Antibody Fv variants against the Streptomyces CATRA system-associated protein

The target was the CATRA system-associated protein from Streptomyces, or possibly one domain of it: MSAPGASPRTPPGPDGRTALVDRILALLDYALTDWELPPHRWEKLGTSVETLIAAEAHGGEEAALRRTLVQLQLAAPDRVVPIGSVRPVRVSARHRERMNHLIHTLTPPEPPTAAPAPRSAPPDDRR

The starting Fv, with its heavy chain (HC) and light chain (LC) each numbered sequentially, was: VH: QVQLVQSGAEVKKPGASVKVSCKASGYTFTDDIIHWVRQAPGQGLEWMGRIYAQKGYTNYAPRLQDRVTMTRDTSTSTVYMELSSLRSEDTAVYYCARTNLDYGYTFDVWGQGTTVTVSS VL: DVVMTQSPLSLPVTLGQPASISCKSSQSSVYPWERKRFNWFQQRPGQSPRRLIYKVSNRASGVPDRFSGSGSGTDFTLKISRVEAEDVGVYYCMQQYTFFATFGQGTRLEIK

The two are predicted to dock like this:
Amino acid sequence: MSAPGASPRTPPGPDGRTALVDRILALLDYALTDWELPPHRWEKLGTSVETLIAAEAHGGEEAALRRTLVQLQLAAPDRVVPIGSVRPVRVSARHRERMNHLIHTLTPPEPPTAAPAPRSAPPDDRR
Amino acid sequence: QVQLVQSGAEVKKPGASVKVSCKASGYTFTDDIIHWVRQAPGQGLEWMGRIYAQKGYTNYAPRLQDRVTMTRDTSTSTVYMELSSLRSEDTAVYYCARTNLDYGYTFDVWGQGTTVTVSS
Amino acid sequence: DVVMTQSPLSLPVTLGQPASISCKSSQSSVYPWERKRFNWFQQRPGQSPRRLIYKVSNRASGVPDRFSGSGSGTDFTLKISRVEAEDVGVYYCMQQYTFFATFGQGTRLEIK
């Protein structure tokens, strides 16, 4: 079900796939368009992206979503640049493609382009 | 030099569909996201959705999800927006705008707009 | 889910005087990277919108230095230090959250 992507007010653990996916997608979108990170941090994040792609291919797993969310949160840039950091760079073309692939995997399916969408039933995708 | 060039004005009847094109000129799509934004007469801007031009991934505004379809043709650097089951309230100027992922700029280039008029 | 509320919606200004437009986001959580998805656009009469300010405070290419943007948290401001005749038009704030963009209602700037 493609429920609206509202974050829960309480810890979302047991019911949390939609909330976890929404948070991951938001961070991936920001990573692709805004983030500048040291290359080693991009590599570490890339590994987390591949792990989640693989987990989703096998039916999905909440723990993989949680681990990826934590890795995105830890990788996110802040206002303070660590002393001695390697110069931050934008995402590479390879990591961008893999992150876009993960975004596609996690988002609701695209409606059929050549066939009419069902009009008599409301879509359950509110995004 | 860099432009998004849209197709010409359309006049449609209620219940019909319209397909508007947006072609990159002066460059070739690489990792662009093309957004569609419409503006009814005398009204503000309404975001309709976006497409990742290279791979065709889409996200639509929930209010339009059941009526909008976005596609692309990478060989011509063109994206398309199709809106079905047109109503008079769909009368608007339709704009495409890009986000360039290499620079991280959002909506940095806008098309010239395509007027779609829905009337009986 | 994000609602962008602009104030004022109509802004008559005497030529040469300053102008200020406020935009408030309904989203309460602001990480530094989220704030960077905040932009201002200008739409002159009969034209497509054009970007004025990106990433809260950066002027887009060709935008005069009399335009400035600022903000933090949920509150953002566009300032014009000295309004000129060419500044007539509608100003929109916009914030991107996840894959969605949300525009404010627009502020119509007029010379009185």

Every structure and binding outcome here is a prediction from modelling, not a measurement.

1. HC Y52E was predicted to underperform the parent sequence, here the starting design, by a wide margin. In CDR-H2, the tyrosine had both lain against target N100 and hydrogen-bonded to it. The glutamate variant could not be placed reliably, so a loss of ring packing is only an inference.

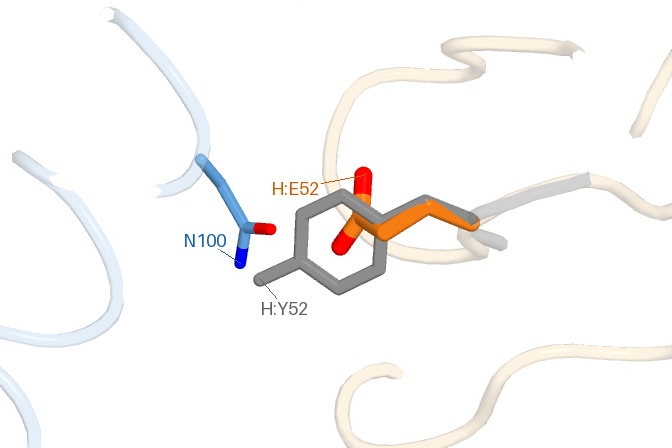
HC Y52E is overlaid on the parent pose beside target N100, with the old side chain gray, the new one orange and the target blue. Only one of the repeated predictions is pictured each time, with dashes for its possible hydrogen bonds; the discussion ignores those that don't recur across predictions.

2. Under HC Y52L, predicted affinity for the target went down, and no dependable binding geometry emerged. Leucine kept some hydrophobic bulk but offered target N100 neither a flat ring nor a polar group, which suggested that hydrophobicity alone was insufficient.

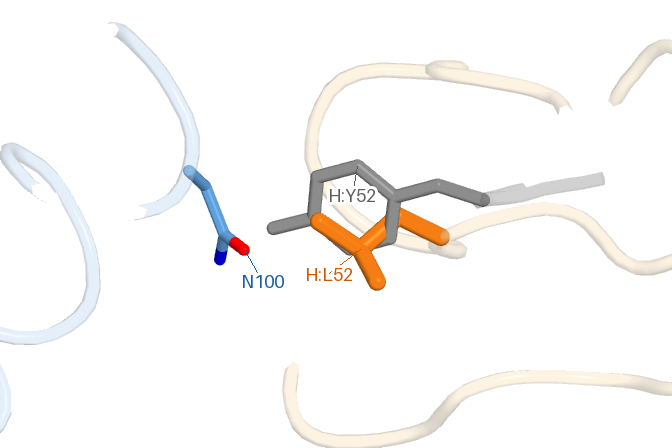
HC Y52L is shown with target N100.

3. Computed scoring of HC Y52D placed it below the parent sequence. Aspartate can accept a hydrogen bond from an asparagine, but it is short and probably could not cover target N100 as tyrosine had. Its pose was uncertain, leaving unexplained why it cost less than glutamate.

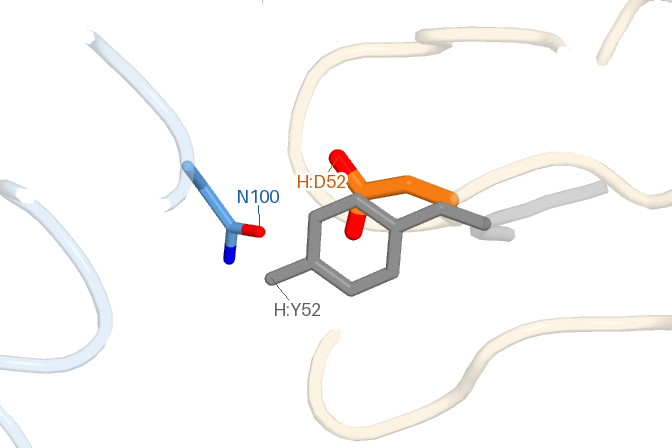
HC Y52D appears next to target N100.

4. HC Y52G was predicted to make the antibody bind far worse. The side chain that had met target N100 was gone altogether, and the loop may also have become more flexible, though there was no trustworthy pose to inspect. Tyrosine stayed.

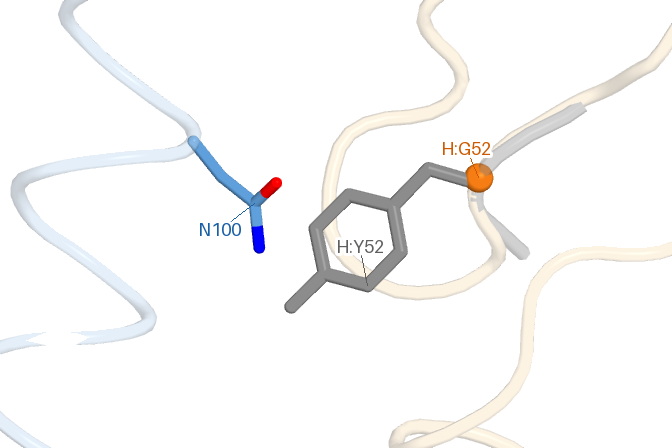
HC Y52G is superimposed on the parent pose near target N100.

5. HC Y57L underperformed the parent sequence in the predictions. This second CDR-H2 tyrosine had rested on target N100 and H104, a helical turn apart. The variant's contacts could not be assigned, but a branched leucine was plausibly a poorer partner for planar amide and imidazole groups.

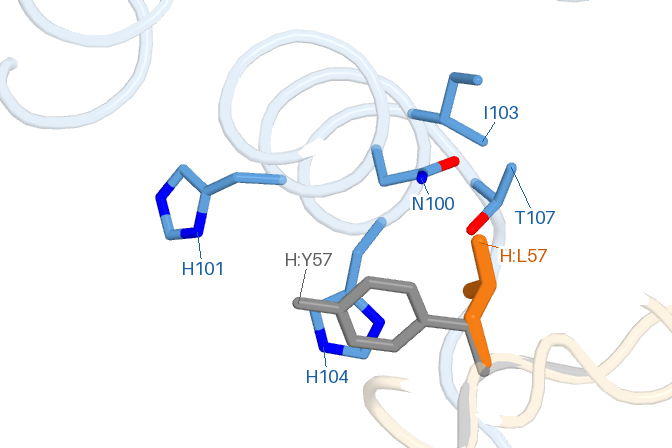
HC Y57L is laid onto the parent pose among target N100, H101, I103, H104 and T107.

6. Under HC Y57S, modelled affinity fell sharply, again without a reliable pose. Serine retained a hydroxyl but lacked the reach to span target N100 and H104. Its larger penalty relative to leucine suggested that bulk provided part of what tyrosine contributed.

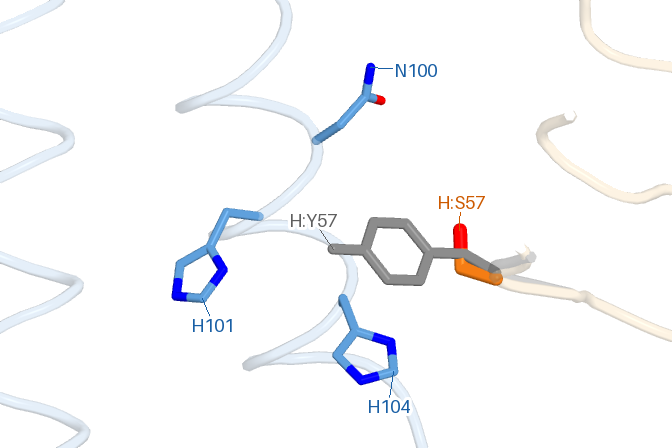
HC Y57S is overlaid on the parent pose with target N100, H101 and H104.

7. Scoring of HC G104R put its predicted binding below that of the parent sequence. This CDR-H3 glycine had only grazed target T33, D34 and R90. Arginine might in principle have paired with target D34, but no convincing pose supported that. Crowding or a disturbed loop conformation could account for the loss.

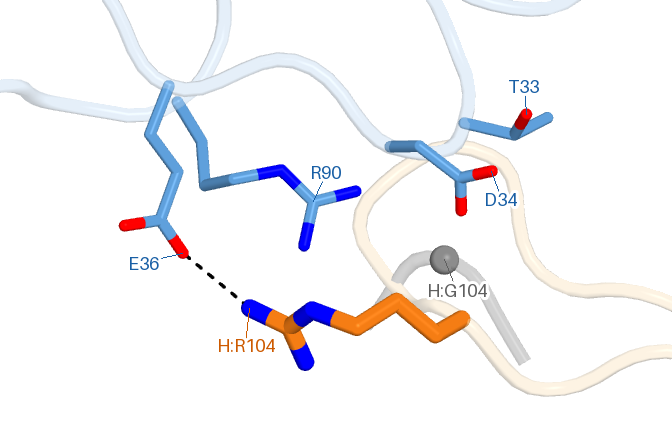
HC G104R is shown with target T33, D34, E36 and R90.

8. HC G104T was expected to make the antibody bind much worse, and its placement was also unresolved. Threonine branches close to the backbone and disfavours conformations that glycine adopts easily. Together with the arginine result, this suggested that the loop needed glycine's small size or freedom as it passed target T33 and R90.

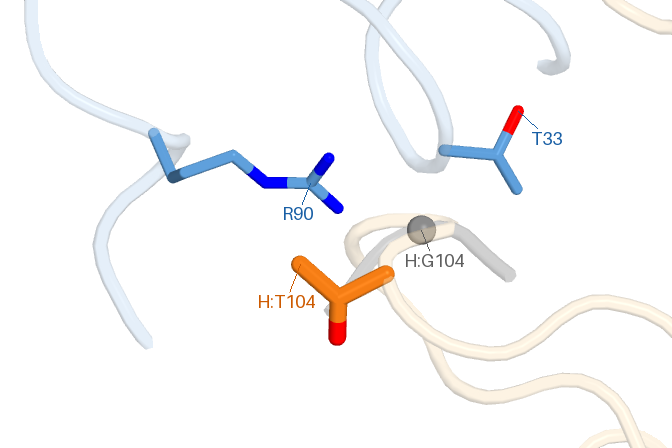
HC G104T is superimposed on the parent pose beside target T33 and R90.

9. HC D102E was predicted to outperform the parent sequence. The CDR-H3 aspartate had formed a salt bridge with target R96, whereas glutamate made a backbone hydrogen bond to target R90 in a shifted pose. HC Y52 traded its packing on target N100 for packing on I103 and a hydrogen bond to D29, while HC K55 settled against target N100. HC Y57 lost its packing on target H104, as did LC W33 on target L27. Since the charge was unchanged, the benefit may have come from the longer side chain reseating the interface. The replacement was carried forward.

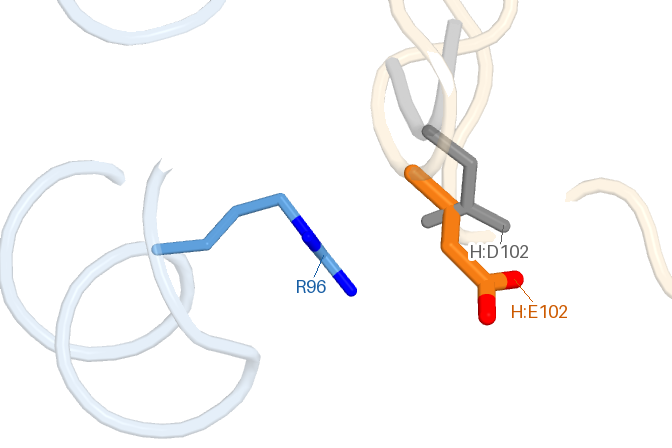
HC D102E appears with target R96.

10. Under HC Q54K, predicted affinity rose greatly. The CDR-H2 glutamine had hydrogen-bonded to target N100, while lysine merely brushed target E97, and the antibody adopted a different pose. A positive charge near that glutamate was chemically reasonable, but so slight a contact did not explain so large a gain, which may have reflected the new pose as a whole. HC K54 joined HC E102 in the parent sequence.

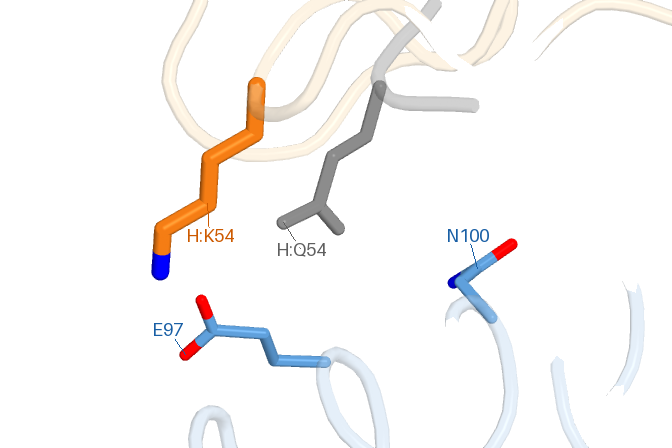
HC Q54K is shown with target E97 and N100.

11. HC Y57S, now made in the updated parent sequence, was predicted to underperform it severely. By this point the tyrosine lay across target N100, H101 and H104 and hydrogen-bonded to H101. Serine again gave no credible pose and was presumably too short to cover that helix face. The preference for tyrosine thus held in both backgrounds.

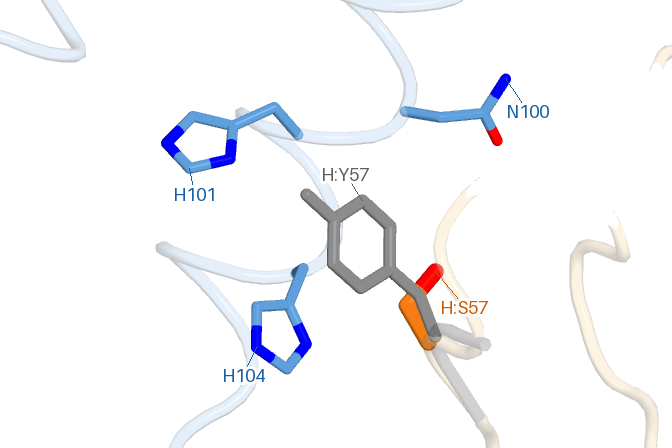
HC Y57S is laid onto the updated parent pose beside target N100, H101 and H104.

12. HC N59K was predicted to make the antibody bind far worse. The CDR-H2 asparagine had hydrogen-bonded to target T107, whereas lysine only packed against it. As the pose shifted, LC Y97 lost both its hydrogen bond and its packing with target D22, although LC W33 gained contact with target W35. LC R35 also replaced LC K36 as the like charge near target R79. The lost hydrogen bonds were a plausible cause, and asparagine was retained.

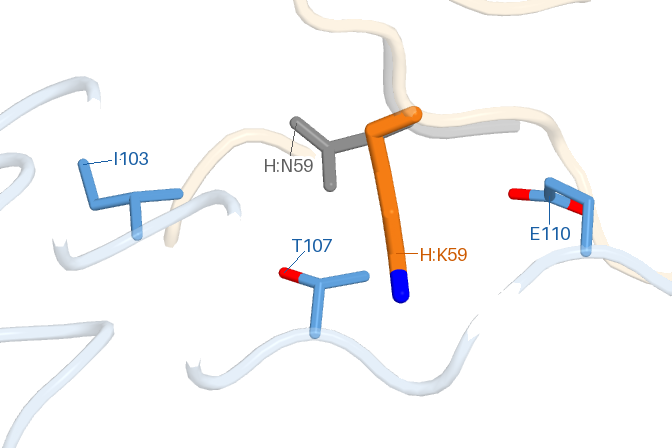
HC N59K appears among target I103, T107 and E110.

13. LC E34F outperformed the parent sequence in the modelling. This CDR-L1 glutamate had touched target Y30 in the starting design but by now had no consistent partner. Phenylalanine packed against target A26, with a shift in pose. An alanine on a helix offers a small nonpolar surface, which probably suited a ring better than a carboxylate that is costly to bury. The replacement was kept.

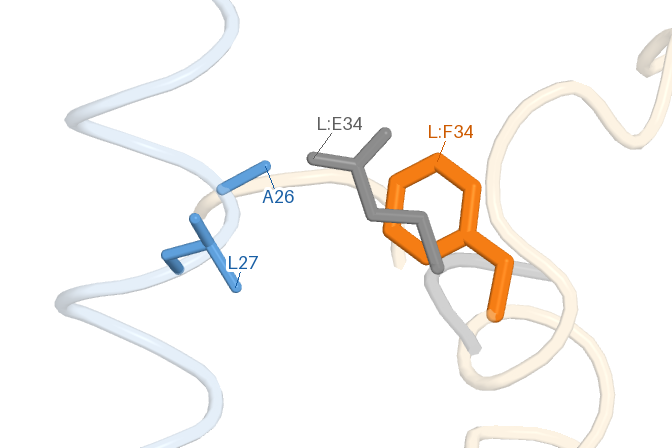
LC E34F is shown with target A26 and L27.

14. Under HC Y52W, predicted affinity held about steady. Tryptophan preserved the packing on target N100 and extended it to E97, but HC K55 lost its own packing on that glutamate. Elsewhere, LC F34 gained contact with target Y30. These changes may have roughly cancelled, and the result fitted a preference for an aromatic ring at this position. The parent sequence kept tyrosine.

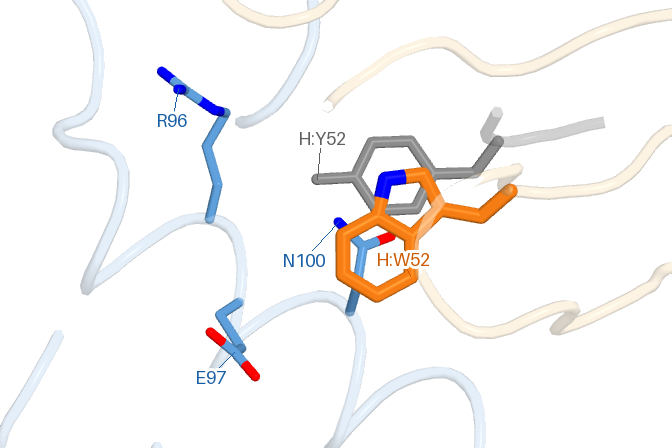
HC Y52W appears with target R96, E97 and N100.

The best design came from trial 13, carried HC Q54K, HC D102E and LC E34F, and was predicted to bind far better than the start: VH: QVQLVQSGAEVKKPGASVKVSCKASGYTFTDDIIHWVRQAPGQGLEWMGRIYAKKGYTNYAPRLQDRVTMTRDTSTSTVYMELSSLRSEDTAVYYCARTNLEYGYTFDVWGQGTTVTVSS VL: DVVMTQSPLSLPVTLGQPASISCKSSQSSVYPWFRKRFNWFQQRPGQSPRRLIYKVSNRASGVPDRFSGSGSGTDFTLKISRVEAEDVGVYYCMQQYTFFATFGQGTRLEIK

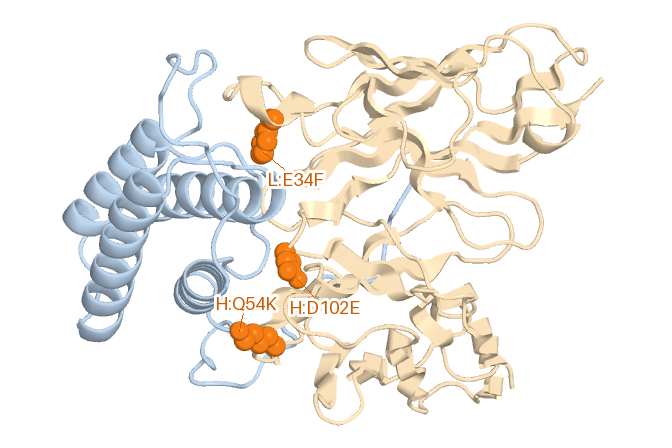
The final complex is shown with the target pale blue, the binder pale orange and the side chains that differ from the start as orange spheres.

Taken together, the predictions favoured a binder that laid aromatic side chains on two helical stretches of the target and matched the charges around them. In the confidently modelled final interface, HC Y52 covered target N100, HC Y57 spanned target N100, H101 and H104, and LC F99 met target I103 and T107. On the other stretch, LC W33 covered target A26, L27 and Y30, with LC F34 also on A26. Salt bridges joined HC D31 to target R96, HC K55 to target E97, HC R50 and LC R37 to target D29, and LC K55 to target D34, although none of these was tested by replacement.

At the positions tested, the predictions favoured tyrosine or tryptophan at HC 52, tyrosine at HC 57, a hydrogen-bonding asparagine at HC 59, glycine at HC 104 and phenylalanine over glutamate at LC 34. They also preferred lysine at HC 54 and glutamate at HC 102, though both came with changes in pose and may depend on context. They argued against small, acidic or aliphatic residues at HC 52, leucine or serine at HC 57, lysine at HC 59 and added bulk at HC 104.